Interviewer: The target is a PIN domain-containing protein from Thermodesulfobacteriales: MKSLVVVDTNVIIRYLIGDHPEHFEKARTFWEQVKLGKVQAFIPESVLAETVYVLLKVYGVPKEKAVEKLSQLLDYKGLEGELAVYREALVLFGARKVDIVDAIVLAWGNVKGYRPFSFDRDVARN

The starting minibinder has 65 residues: QSDEREIRALMRYLQGLLDDDPDDEPNRKEAKKVLKQLKKLYKENGGKDDEEFKNYIKRAEKILQ

Predicted starting complex, target first:
Amino acid sequence: MKSLVVVDTNVIIRYLIGDHPEHFEKARTFWEQVKLGKVQAFIPESVLAETVYVLLKVYGVPKEKAVEKLSQLLDYKGLEGELAVYREALVLFGARKVDIVDAIVLAWGNVKGYRPFSFDRDVARN
Amino acid sequence: QSDEREIRALMRYLQGLLDDDPDDEPNRKEAKKVLKQLKKLYKENGGKDDEEFKNYIKRAEKILQ
């Protein structure tokens, strides 16, 4: 049984941005193993959202590019979890004027058939 | 509000950088960048008089000076 690795935000950021050479090389080695399915990894929903905020607000990555980069990462063989929900959240985030957390709420509804309940107008409008 | 979510997320991310190694130059550079954007976001959200936030920023600035 392969051990499951829970990743933090900077493991993703170091890989995608590469502004810390030593950490980048370690992250690249790790993510290459995840891509090939040799290592199993889990990205918590809070980490996915935090990564989006960091990419956009700290690094000025355009929304469309952040969606593209993260969607490609989610294709890695070794990623575990509710990936269909994450993919739908990124699609909604890229296509609509909604916050990433709200996109995740909507994505659970779209993928699992759950009915969202929210005081946020962007979510309540459906 | 979504802007409050962004601020809290960036505070968490900044804290992780400070906990790792604030004297490591690439970490220090990134932490300063995060701090700058965090302060900008706070002002853009109305800059509410939040003593906890102000005290956190001062502590982070002292570590990174």

Where do they meet?

Designer: Every structure and binding outcome here is computed, not measured. The binder's first helix lies along target E50, Y53, V54, K57 and V58, with its beginning near the acidic D99 and D102. The following loop and second helix reach target R14, H20 and Y59. Each design mutates the best binder so far, called the reference.

Interviewer: What do E6L and L10M in the first helix do, with Q37D in the second?

Designer: They are expected to reduce affinity sharply. L6 still touches target Y53 and K57 but cannot form glutamate's salt bridge to K57. M10 loses leucine's packing against target Y53, V54 and V58, and D37 has no stable partner.

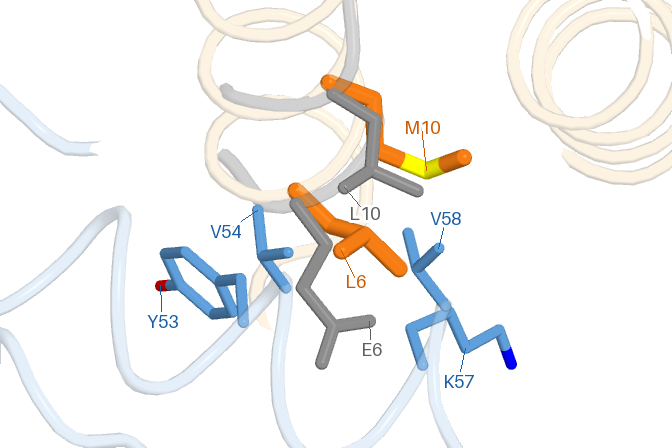
E6L and L10M near target Y53, V54, K57 and V58, with old side chains gray, new ones orange and target residues blue. Here and below, any dashes link polar atoms that lie close in one sampled model; the text counts only contacts that most of the models share.

Interviewer: And R5Y with L10A, both in the first helix?

Designer: A large drop in affinity is predicted. Tyrosine preserves packing against target Y53 and V101 but gives up the salt bridges to D99 and D102. Alanine only grazes target V58, probably being too short to cover that hydrophobic patch.

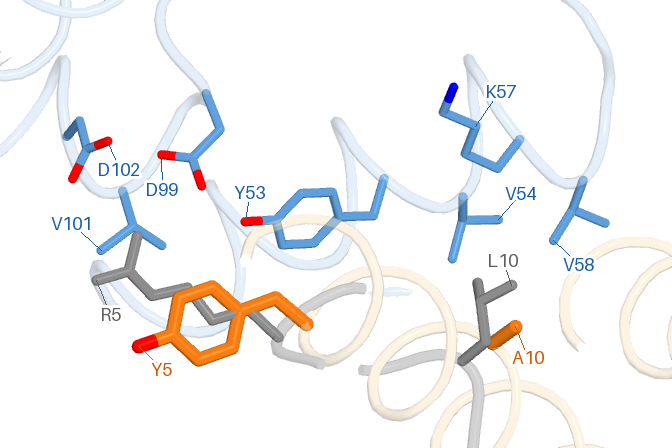
R5Y and L10A beside target Y53, V58, D99, V101 and D102.

Interviewer: What about S2I, E6I and D20M along that helix?

Designer: These should greatly reduce predicted affinity. In the reference, S2 touches target D99, E6 pairs with target K57, and D20 brushes target N10. Losing the charge pair may matter, but this design cannot be placed reliably, so its contacts are unknown.

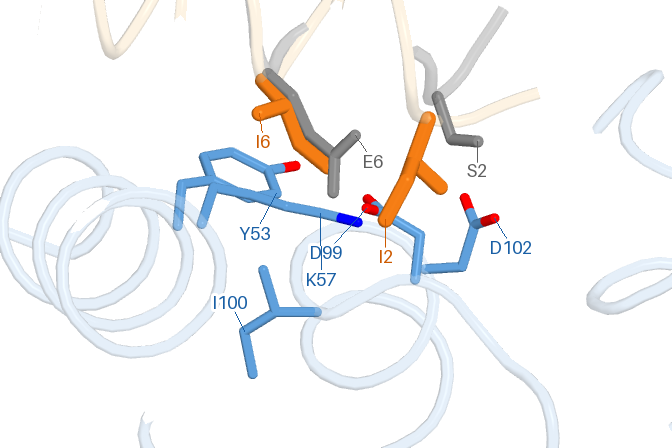
E6I and S2I overlaid on the reference pose, near target Y53, K57 and D99.

Interviewer: Suppose R12L and L17I in the first helix accompany D24K in the loop?

Designer: Affinity is expected to fall steeply. The mutations remove R12's salt bridges to target D8 and E50, and the aspartate that hydrogen-bonds to target H20. L17 only skims target R14. With no dependable new pose, the cause stays uncertain.

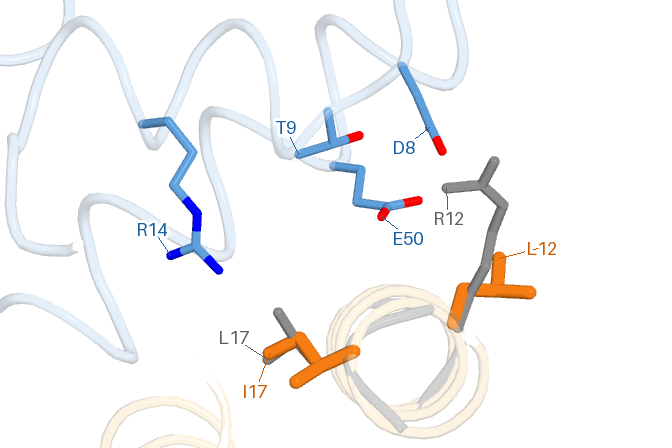
R12L and L17I overlaid on the reference pose, near target D8, R14 and E50.

Interviewer: How do the aromatic mutations Y13W, D24Y and E30Y fare?

Designer: They are expected to reduce affinity. In the first helix, W13 keeps tyrosine's contacts and adds target V58 and Y59, but binder L10 loses target V54 and V58, perhaps through crowding. Y24 drops the hydrogen bond to target H20, and Y30 the salt bridge to target R14.

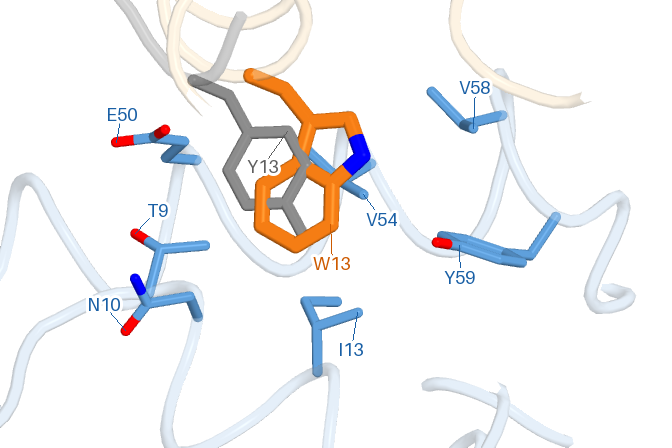
Y13W among target N10, I13, V54, V58 and Y59.

Interviewer: What of S2K and D20E in the first helix, with E30I in the second?

Designer: This design is expected to enhance affinity and becomes the reference. K2 stays against target D99, where a positive charge plausibly suits. The longer E20 hydrogen-bonds to target N10. I30 gives up glutamate's bonds to target R14 and Y59, but packs against D19, possibly relieving repulsion between the acids. Binder Y13 also gains hydrogen bonds to target R14 and Y59. No single mutation can take the credit.

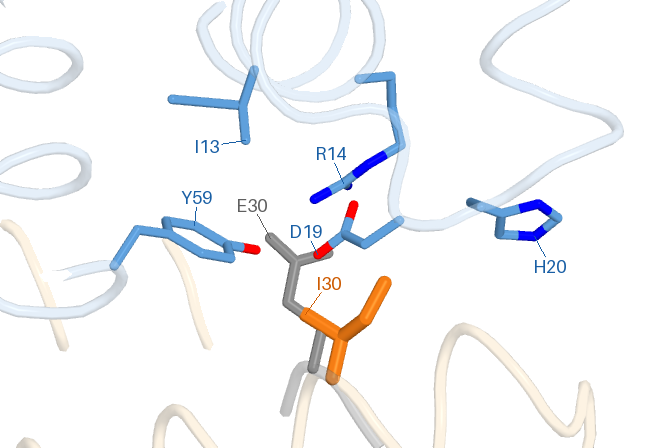
E30I beside target R14, D19 and Y59.

Interviewer: On that background, what about L17I with Y56F in the third helix?

Designer: The pair is predicted to enhance affinity, so both join the reference. The contacts don't explain why: either side chain at 17 only brushes target N10 and R14, and neither at 56 has a lasting target contact.

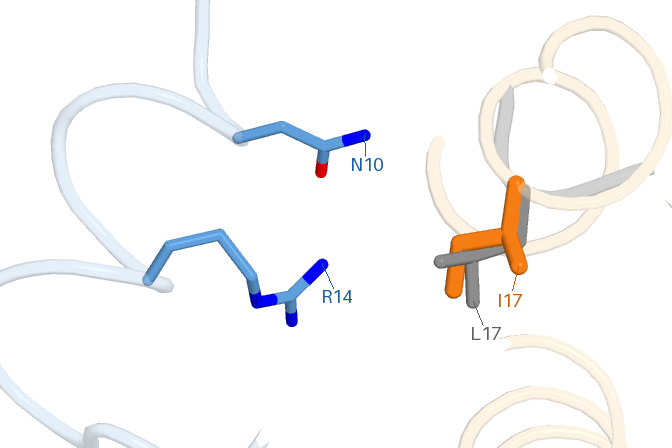
L17I near target N10 and R14.

Interviewer: What follows from R5S and I17K?

Designer: Expected affinity is much lower. Serine still touches target Y53 but loses V101 and the salt bridges to D99 and D102. K17 hydrogen-bonds to target N10, yet puts a positive charge near R14. Either mutation could be costly.

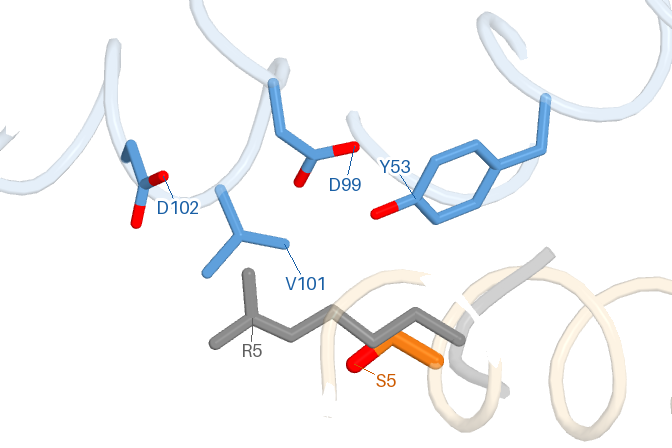
R5S facing target Y53, D99, V101 and D102.

Interviewer: And P26Q, K33M and Q37A, all in the second helix?

Designer: Predicted affinity holds about level, so the reference stays. Where proline rests against target H20, glutamine also touches D19 and hydrogen-bonds to its backbone. M33 keeps target Y59 but loses V58, while A37 still reaches that valine.

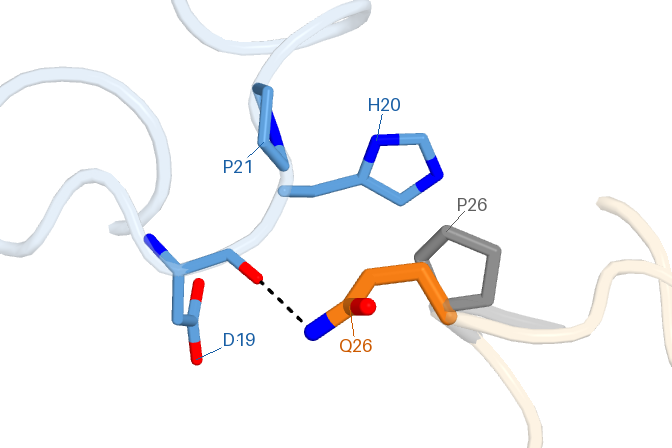
P26Q beside target D19, H20 and P21.

Interviewer: How about E25P, V34T and Q37A in the same helix?

Designer: They are expected to leave affinity much as it is. Position 25 has no steady partner either way, and T34 and A37 both preserve packing against target V58, which may explain the tolerance.

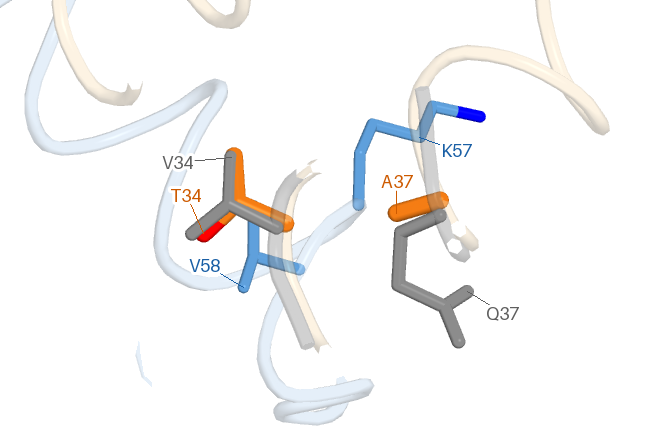
Q37A and V34T near target K57 and V58.

Interviewer: What if P26Q and V34T come with L38I?

Designer: Little change in affinity is predicted. Q26 adds contact with target P21, while T34 now only grazes target V58. Position 38, also in the second helix, stays off the interface.

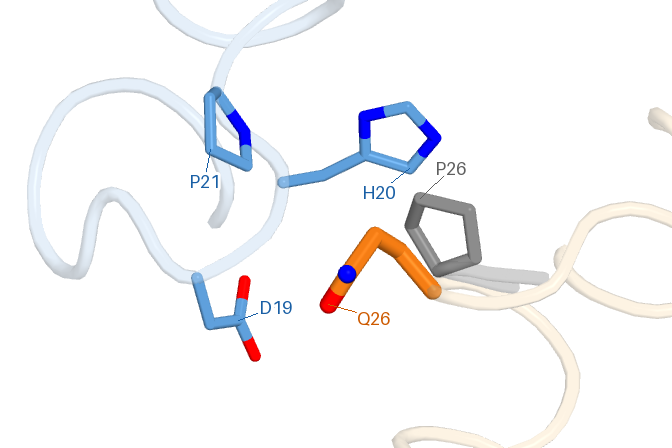
P26Q with target D19, H20 and P21.

Interviewer: What about G16N in the first helix and L41I in the second?

Designer: Modelled affinity is about the same. Like glycine, N16 skims target N10, and it now brushes E50 too. I41 gains packing against target K57, while binder Q37 loses target V58.

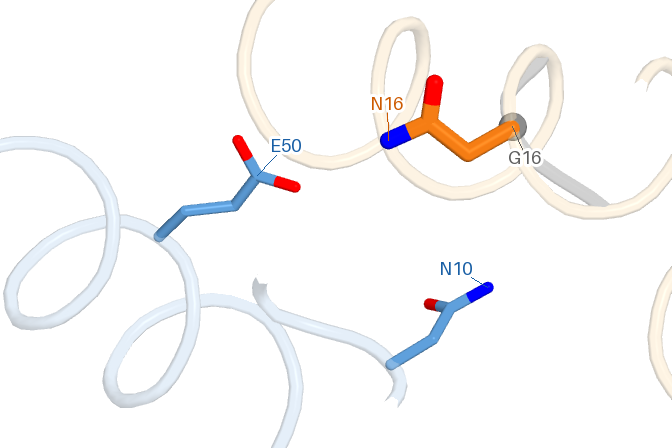
G16N near target N10 and E50.

Interviewer: And P26Q with just K33M?

Designer: That is expected to preserve affinity. Q26 hydrogen-bonds to the backbone of target D19. Methionine covers target V58 and Y59 as lysine does, suggesting that position 33 needs no charge.

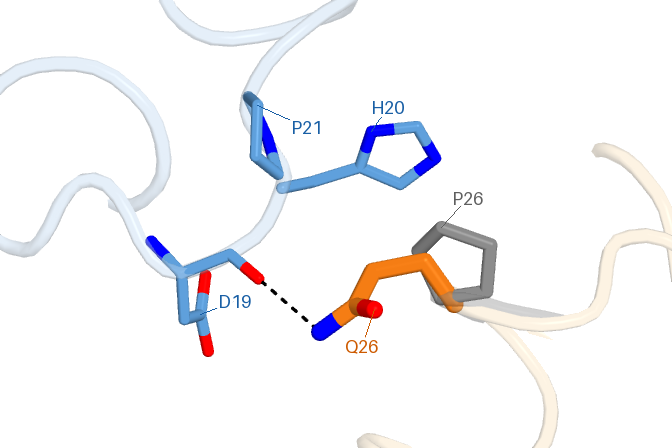
P26Q alongside target D19, H20 and P21.

Interviewer: Does P26Q with the loop mutation K48E change anything?

Designer: No real shift in affinity is expected. Q26 lies against target H20 and P21, and the charge reversal at 48 falls where neither side chain steadily meets the target.

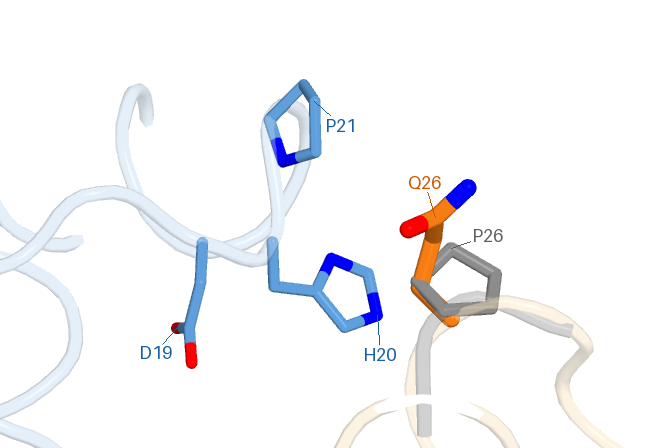
P26Q next to target D19, H20 and P21.

Interviewer: How does P26Q do with only L38I?

Designer: Affinity is predicted to stay similar. I38 remains off the target, and Q26 bonds to the backbone of target D19. That hydrogen bond may merely replace one to water.

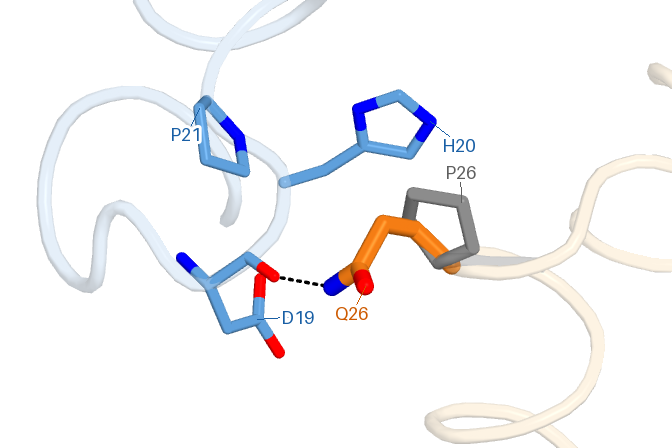
P26Q facing target D19, H20 and P21.

Interviewer: What about R12N in the first helix and N27S in the second?

Designer: Expected affinity is roughly unchanged, and the reference stands. N12 loses arginine's salt bridge to target E50, so that pairing appears dispensable here. S27, like asparagine, makes only glancing contact with target H20 and H23.

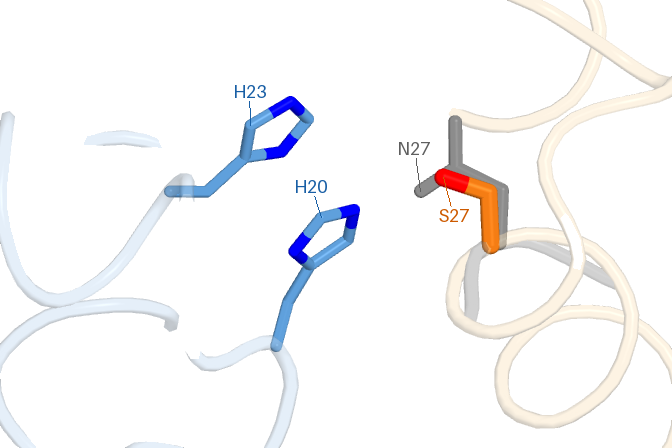
N27S near target H20 and H23.

Interviewer: And R5I, D24K and I30Y?

Designer: They are expected to reduce affinity severely. They replace the arginine paired with target D99 and D102, the aspartate bonded to H20, and the isoleucine against R14 and D19. No trustworthy pose emerges, so the blame cannot be divided.

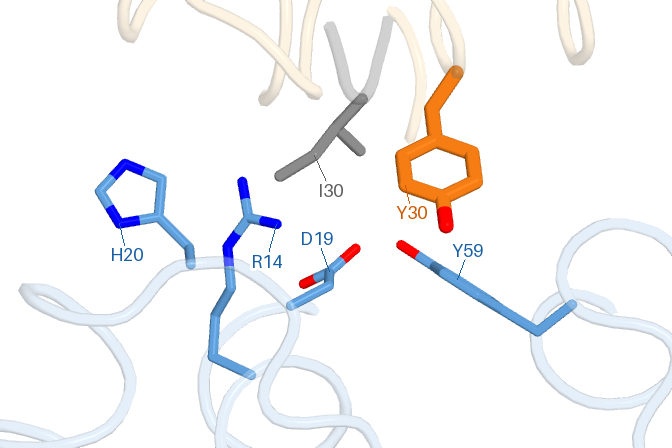
I30Y with target R14, D19, H20 and Y59.

Interviewer: Which design comes out best overall?

Designer: The one carrying S2K, L17I, D20E, E30I and Y56F, whose interface is confidently predicted: QKDEREIRALMRYLQGILDEDPDDEPNRKIAKKVLKQLKKLYKENGGKDDEEFKNFIKRAEKILQ

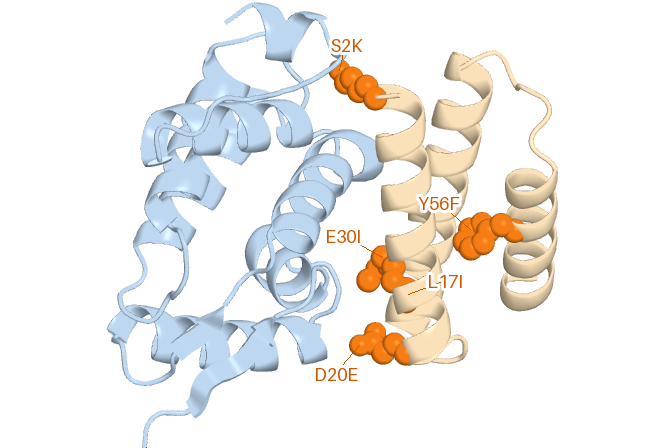
The final complex, with the target pale blue, the binder pale orange and side chains that differ from the start as orange spheres.

Interviewer: So what does this target want from a binder?

Designer: The predictions favor a first helix that matches charges around a hydrophobic patch. Binder R5 pairs with target D99 and D102, and binder E6 with target K57. Leucine at 10 covers target V58, while tyrosine at 13 packs against target I13 and V54 and hydrogen-bonds to R14 and Y59. They also favor keeping aspartate at 24 beside target H20, and adding K2, E20 and I30 as a group, then I17 with F56.

Binder positions 26, 33, 34 and 37 tolerate the mutations tried, without gain. Every design replacing R5, E6, L10, Y13 or D24 has lower predicted affinity, though always alongside other mutations. The predictions therefore argue against removing those charges, swapping that leucine or enlarging that tyrosine.